Minibinder variants against SdhE

The target is the FAD assembly factor SdhE from Piscirickettsiaceae. The binder is a helical miniprotein of 94 residues.

Target sequence: MTKMQDSETQQAWLNRTLFQCKRGNLETELLLVAYAPKLLTASKQQQTLFLKLLNESDQDLFYWLLPNSLAQRPSCSWIPEEYQTLIMDIRDNYLISTR

Starting binder sequence: GPPATEEERRAVGERLARRFREDLERAKERARREGRGTEEVERVYRILIEVAERGGEFESLEALKRALLRIARELAGDRRLRAEALLSLYLALQ

Modelled complex:
């Protein structure tokens, strides 16, 4: 059990993480919520990166996760390098999982 | 750049319709797993599919997008269904 102490700890962690995915933009929330269970088998580093992403502004998350939703995108919406793989994985997970 | 041609708009609409058909089946399955009825899901997605199949009839890609967005926002009473339909549209447009 390299990243969890017991099964209650895993479920408690996931429940708290899912709560932190909640936000006003439901489209963004659905993407994040669909991805969070994958983190139970992810490294501590990946779990920490996801939680850090959740602290970014809703506007940035919307632009990064759903770039084709807007006719115009602000130049400041470039995805920070640390998040590029994670953002791509979140989108891909939703497309694959909802198949 | 130049505006999309009718053929390009039709192709985009056909791609969206295929995505909506796939997403409809997944949305029905989710509703069933959660013990919810599928009638609203079927109705909303069918309308999206019919409009998307007529994509070439819109004056622009923006007009097609606005029509589909309006359908999702106005016809999907359930908040979850509305968000799912919006996601389908956003992700299919890349």
């Amino acid at each position: 059990m390299t990243k969890m102490q017991d099964s209650e700890t895993q479920q408690a962690w996931l429940n708290r993480t899912l709560f932190q995915c909640k936000r006003g933009n439901l489209e963004t929330e659905l993407l994040l919520v669909a991805y969070a269970p994958k983190l139970l088998t992810a490294s501590k580093q990946q779990q920490t990166l996801f939680l850090k992403l959740l602290n970014e502004s809703d506007q940035d998350l919307f632009y990064w996760l759903l770039p084709n939703s807007l006719a115009q995108r602000p130049s400041c919406s470039w995805i920070p390098e640390e998040y590029q793989t994670l953002i791509m994985d979140i989108r891909d997970n939703y497309l694959i999982s909802t198949r | 750049g130049p505006p999309a041609t009718e053929e390009e708009r039709r192709a985009v609409g056909e791609r969206l319709a295929r995505r909506f058909r796939e997403d409809l089946e997944r949305a029905k399955e989710r509703a069933r797993r959660e013990g919810r009825g599928t009638e609203e899901v079927e109705r909303v997605y069918r309308i999206l599919i019919e409009v998307a199949e007529r994509g070439g009839e819109f004056e622009s890609l923006e007009a097609l997008k606005r029509a589909l967005l309006r359908i999702a926002r106005e016809l999907a009473g359930d908040r979850r269904l509305r968000a799912e339909a919006l996601l389908s549209l956003y992700l299919a447009l890349q």

The site on the target is rich in leucine. Helices supply Leu26, Glu27, Leu30, Leu31, Leu65, Asn68, Ser69, Arg91, Tyr94 and Leu95, and loops add Gly24, Leu66, Leu70, Ala71, Thr98 and Arg99. The starting binder lays its fourth helix across this surface, while its first helix meets the target's C-terminal end.

All structures and binding outcomes here are computed, not measured. Each candidate is made from, and compared with, the reference: the best design so far, initially the starting binder.

1. Q: Does L91M strengthen binding to the target? A: No, predicted binding gets weaker. Leu91, on the binder's fourth helix, sits among target Leu66, Arg91, Tyr94 and Leu95. With methionine the binder cannot be placed confidently, so its contacts are unknown. A longer, more flexible side chain may fit this hollow less well.

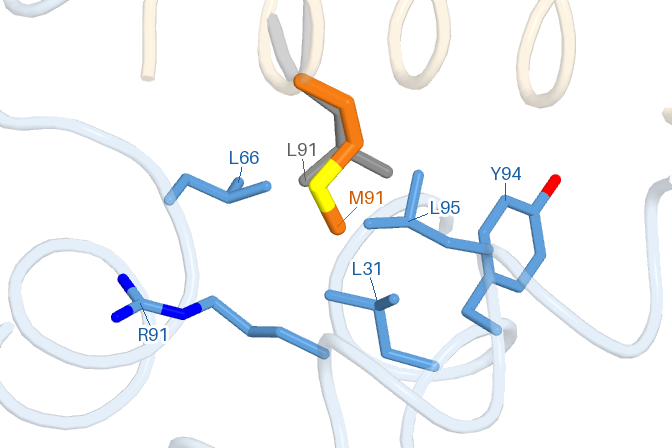
L91M is shown with the old side chain in gray, the new one in orange, and target Leu31, Leu66, Arg91, Tyr94 and Leu95 in blue. Only one of the repeated predictions is pictured each time, with dashes for its possible hydrogen bonds; some don't hold up in repeat predictions, and the text doesn't count them.

2. Q: Should R19Y go into affinity maturation? A: It is optional; predicted binding seems unaffected. Arg19, on the binder's first helix, rests against target Leu95, and tyrosine does the same. The ring apparently substitutes for the nonpolar stem of arginine without adding anything. The reference stays.

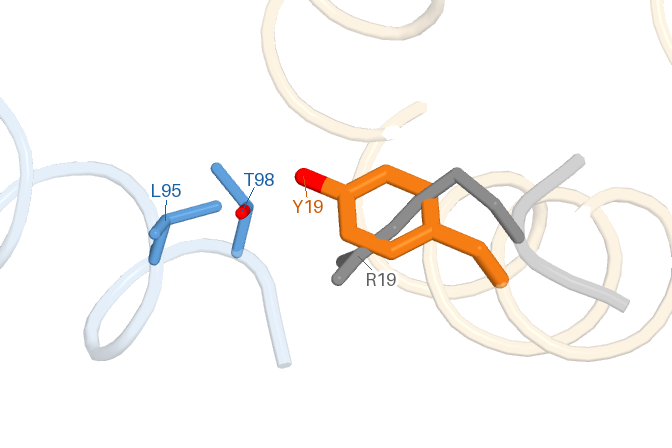
R19Y is shown beside target Leu95 and Thr98.

3. Q: Does L87M leave binding better or worse than the reference? A: Worse, by prediction. Leu87, on the binder's fourth helix, touches target Glu27, Leu30, Leu31, Leu66 and Tyr94, at the heart of the site. The methionine candidate has no dependable pose, which suggests that being hydrophobic is not enough here.

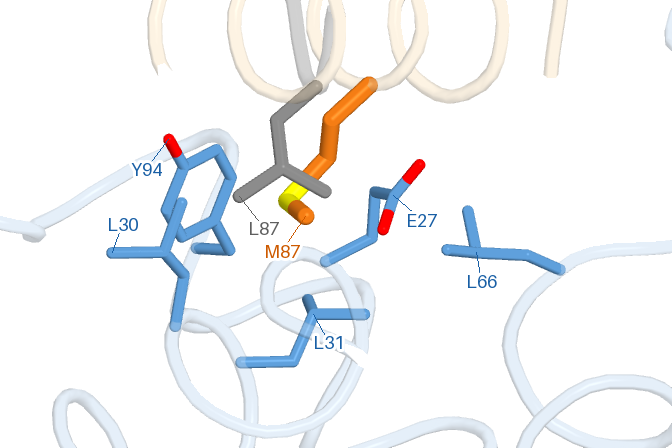
L87M is shown among target Glu27, Leu30, Leu31, Leu66 and Tyr94.

4. Q: Does E84H+L87I strengthen binding? A: Yes, predicted binding is far stronger. On the fourth helix, Glu84 only grazes target Leu30 and Tyr94, whereas His84 lies against the leucine and hydrogen-bonds to the tyrosine. Ile87 keeps the old contacts except target Leu66, and binder Arg80 slips off target Leu30. The new hydrogen bond and isoleucine's shape may both help, but this pair cannot separate them. The candidate becomes the reference.

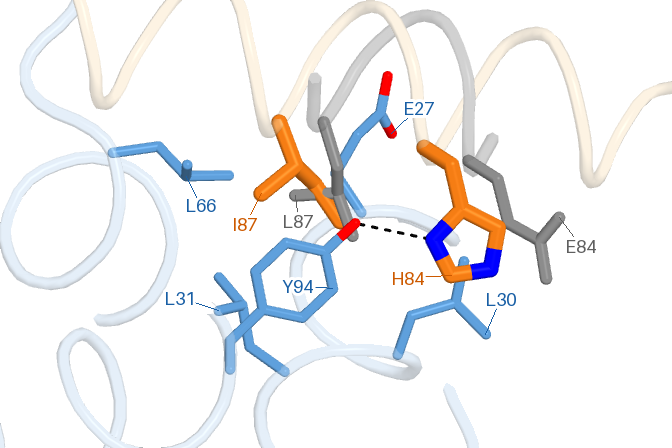
E84H+L87I is shown with target Glu27, Leu30, Leu31, Leu66 and Tyr94.

5. Q: Should L69E go into affinity maturation? A: Yes; it is predicted to boost binding. Neither leucine nor glutamate at this third-helix position holds a steady contact with the target, but binder Glu62 now reaches target Leu70. The benefit is presumably indirect, perhaps from a small adjustment of the helix. L69E joins the reference.

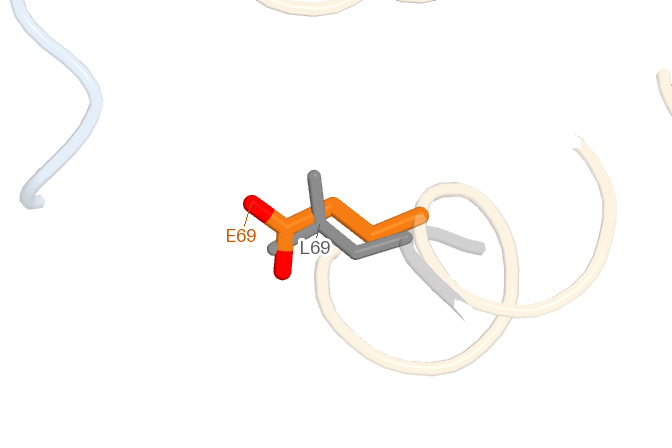
L69E is shown with no target residue near enough to draw.

6. Q: Is binding better or worse with R19Q+R30Q? A: Neither; predicted binding looks about equal. On the first helix, Gln19 still touches target Leu95 but lacks arginine's hydrogen bond to its backbone, and Gln30 gives up a faint touch on target Thr98. A few other contacts lapse, including binder Arg26's bond to the Leu95 backbone. These seem dispensable here, and the reference is unchanged.

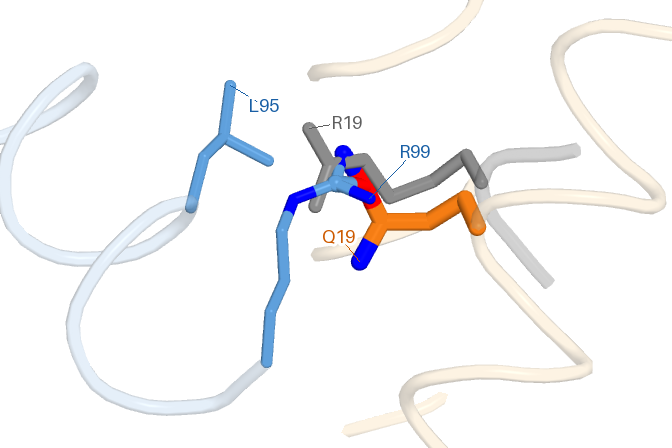
R19Q is shown near target Leu95 and Arg99.

7. Q: Does I87H+L91D strengthen binding? A: No, predicted binding gets far weaker. In the reference, Ile87 and Leu91 together cover target Leu30, Leu31, Leu66, Tyr94 and Leu95. The candidate finds no reliable placement. Burying a polar ring and a negative charge against this oily surface is probably costly, though the share of each is unknown.

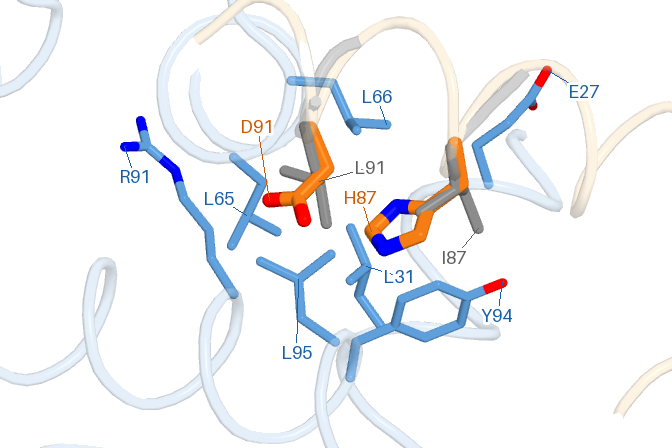
I87H+L91D is laid onto the reference pose, with target Glu27, Leu31, Leu65, Leu66, Arg91, Tyr94 and Leu95.

8. Q: Should R26Y+R79Y be carried forward? A: No; it is predicted to undermine binding. Binder Arg26 hydrogen-bonds to the backbone of target Leu95 and Ser97 and leans on Thr98, while Tyr26 meets only target Arg99. Tyr79 keeps arginine's contact with target Leu26, and binder Lys65 leaves target Leu70. The lost hydrogen bonds may matter, but neither mutation is tested alone.

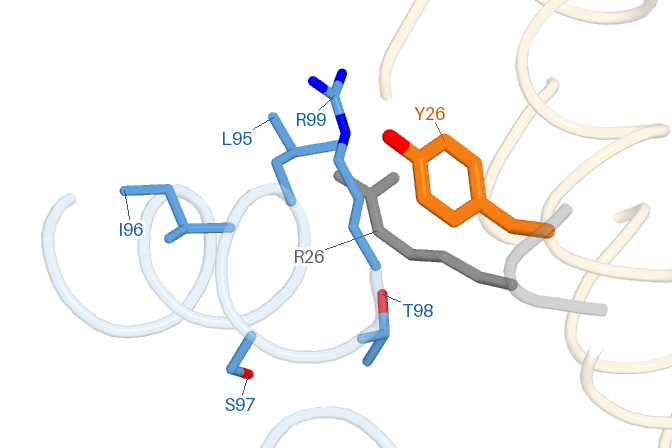
R26Y is shown along target Leu95, Ile96, Ser97, Thr98 and Arg99.

9. Q: Does H84L leave binding better or worse? A: Worse, as modelled. Leu84 still meets target Leu30 but loses both histidine's packing and its hydrogen bond with target Tyr94. The first helix also sheds contacts with target Leu95, although binder Tyr90 gains target Phe62. This position seems to prefer a ring that can hydrogen-bond to a purely nonpolar side chain.

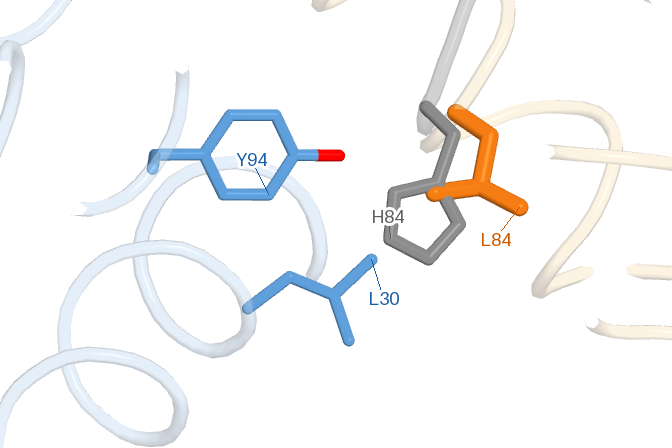
H84L is shown with target Leu30 and Tyr94.

10. Q: Does R19Y+R30S strengthen binding? A: No, computed binding gets weaker. Tyr19 touches target Leu95 without bonding to its backbone, and Ser30 makes no lasting contact. Binder Arg26, Glu62 and Leu86 lose links to target Leu95, Leu70 and Glu27, respectively. Since R19Y alone is neutral in the starting binder, the cause could be the serine, the pairing or the changed background.

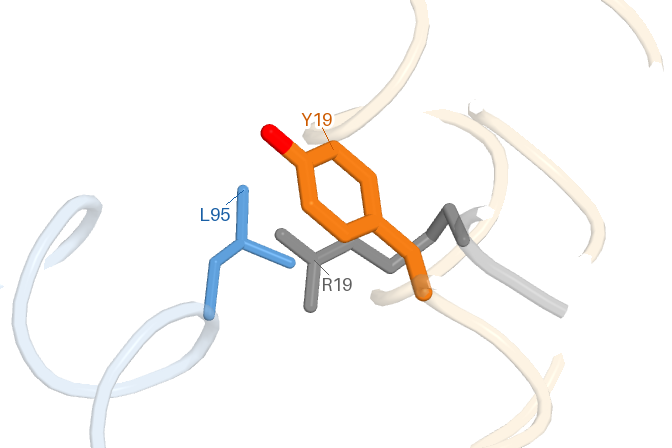
R19Y is shown next to target Leu95.

11. Q: Should I87L go into affinity maturation? A: No; it is predicted to undermine binding severely. Both side chains touch target Glu27, Leu30, Leu31, Leu66 and Tyr94, so the local contacts do not explain the gap. Farther away, binder Arg26 loses its bond to target Leu95, and binder Glu62 leaves target Leu70. This reversal isolates isoleucine as important, perhaps because branching next to the backbone seats the helix better.

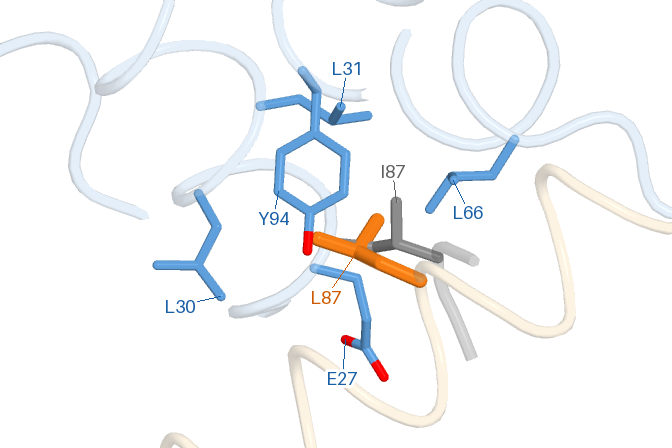
I87L is shown among target Glu27, Leu30, Leu31, Leu66 and Tyr94.

12. Q: Is binding better or worse with Y90I? A: Neither; modelled binding looks about equal. Isoleucine takes over tyrosine's contact with target Leu66, and binder His84 gains a backbone hydrogen bond with target Tyr94. This fourth-helix position apparently does not need an aromatic ring. The reference keeps Tyr90.

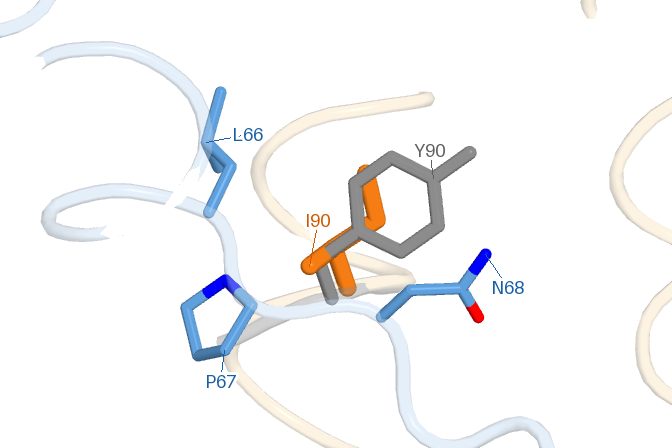
Y90I is shown beside target Leu66, Pro67 and Asn68.

13. Q: Does R80S+A83R strengthen binding? A: No, predicted binding gets much weaker. On the fourth helix, Ala83 sits against target Leu26 and Glu27, while Arg80 merely brushes target Leu26 and Leu30. Neither replacement holds a contact. The binder shifts, and its Arg19, Glu62 and Arg79 lose their packing. Arginine may be too large for alanine's place, though R80S could contribute.

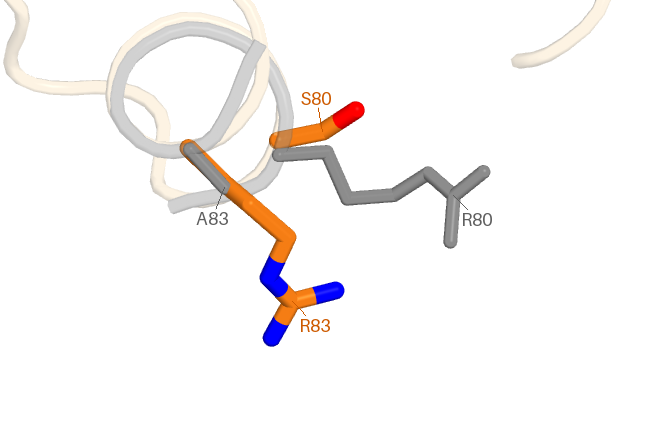
R80S+A83R is shown with the old binder laid onto the new pose and no target residue near enough to draw.

14. Q: Should A83H be carried forward? A: No; it is expected to undermine binding greatly. His83 keeps alanine's contacts with target Leu26 and Glu27 and adds a hydrogen bond to the latter. The first helix also gains contacts, while binder Glu62 parts from target Leu70. These changes do not account for so large a drop; a bulky side chain may keep the fourth helix from settling closely.

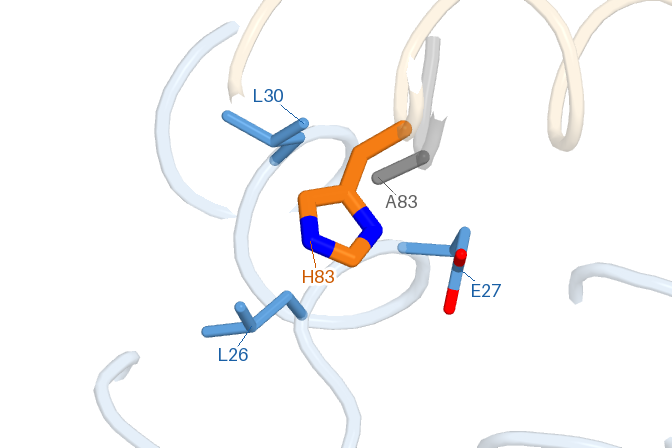
A83H is shown with target Leu26, Glu27 and Leu30.

15. Q: Does A92L leave binding better or worse? A: Better, by prediction. Ala92, near the end of the fourth helix, has no steady partner on the target, whereas leucine reaches target Leu95. The added hydrophobic packing seems to outweigh the loss of binder Arg26's bond to that residue and of binder Lys65's packing against target Leu70. A92L joins the reference.

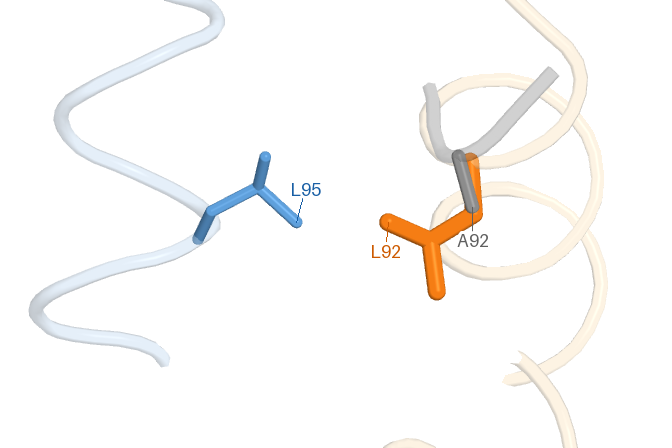
A92L is shown next to target Leu95.

16. Q: Does K65Q strengthen binding? A: No, predicted binding stays about the same. Lys65, on the binder's third helix, hydrogen-bonds to the backbone of target Asn68 and Leu70. Glutamine keeps only the bond to Asn68, so a neutral donor seems sufficient. The reference retains lysine.

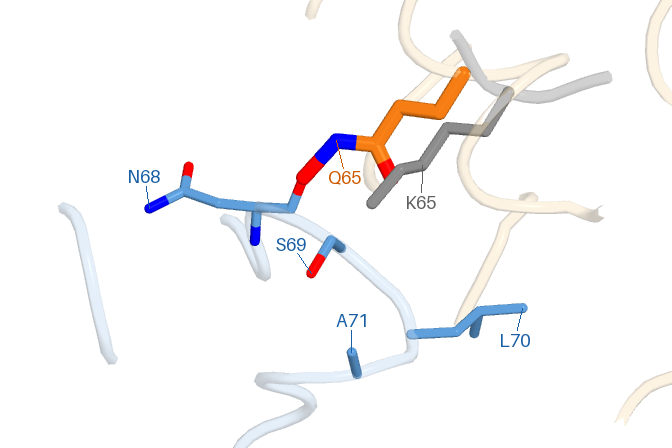
K65Q is shown near target Asn68, Ser69, Leu70 and Ala71.

17. Q: Should I87V+L93F go into affinity maturation? A: No; it is predicted to weaken binding. Val87 branches like isoleucine but is one carbon smaller and no longer reaches target Leu30. Phe93 loses leucine's contact with target Asn68. Either loss of packing could be responsible.

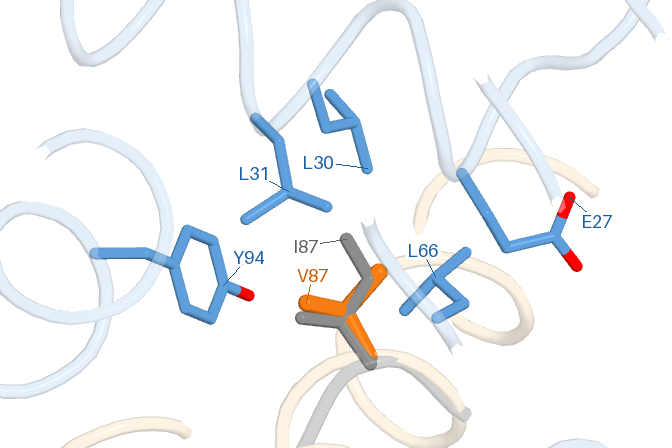
I87V is shown among target Glu27, Leu30, Leu31, Leu66 and Tyr94.

18. Q: Is binding better or worse with I87V+L91R? A: Far worse, as computed. Binder Ile87 and Leu91 fill the center of the site, and with both replaced no trustworthy pose emerges. The new arginine would bring a positive charge among target Leu66, Tyr94 and Leu95, beside the target's own Arg91. It is the likelier cause, since the previous candidate holds a pose with valine, but it is not tested alone.

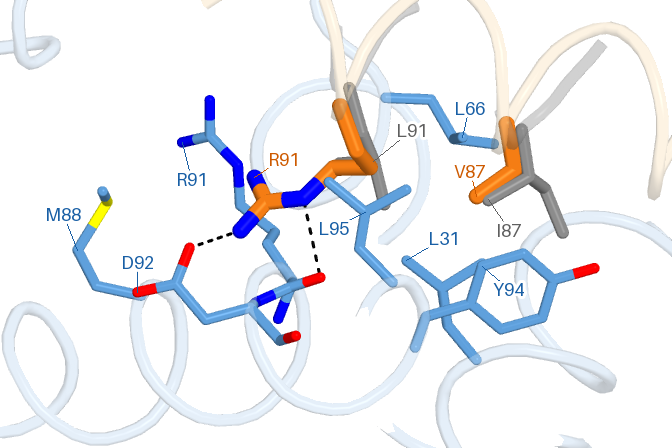
I87V+L91R is shown with target residues including Leu31, Leu66, Arg91, Tyr94 and Leu95.

19. Q: Does L86Y strengthen binding? A: No, predicted binding gets far weaker. Leucine and tyrosine at this fourth-helix position both lie against target Glu27. Elsewhere, binder Tyr90 loses its packing with target Asn68, and binder Lys65 regains packing with target Leu70. These modest changes leave the size of the drop unexplained, though the larger ring may be hard to accommodate.

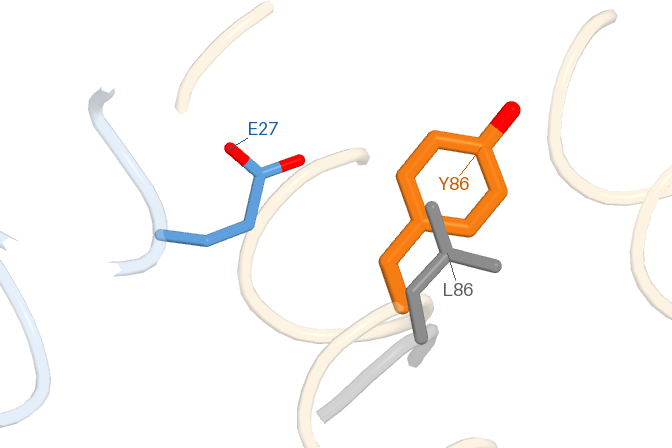
L86Y is shown beside target Glu27.

The best design overall is candidate 15, which carries L69E+E84H+L87I+A92L. It is predicted to bind far better than the starting binder, and its interface is modelled with confidence.

Final binder sequence: GPPATEEERRAVGERLARRFREDLERAKERARREGRGTEEVERVYRILIEVAERGGEFESLEALKRALERIARELAGDRRLRAHALISLYLLLQ

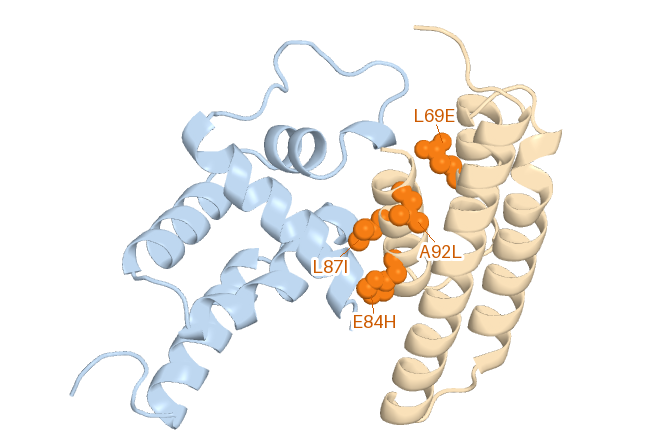
The final complex is shown with the target in pale blue, the binder in pale orange, and the side chains of L69E+E84H+L87I+A92L as orange spheres.

What does this target want from a binder? The predictions favor a closely fitted, largely hydrophobic fourth helix. Its center is Ile87, against target Glu27, Leu30, Leu31, Leu66 and Tyr94, together with Leu91, against target Leu66, Arg91, Tyr94 and Leu95. Around these, they favor histidine at 84 to pack and hydrogen-bond with target Tyr94, a small alanine at 83, leucine at 86, and leucine at 92 to reach target Leu95. Glutamate at binder position 69 also helps, apparently without steadily touching the target.

The margins look more tolerant: binder position 19 can take tyrosine or glutamine in some backgrounds, 65 accepts glutamine, and 90 accepts isoleucine, all without predicted gain. The predictions disfavor methionine at 87 or 91, leucine at 84 or 87, polar or charged combinations in the center, and bulky replacements at 83 or 86. Shape seems to matter as much as chemistry here, since a side chain can keep its contacts, or even add a hydrogen bond, and still be expected to weaken binding greatly.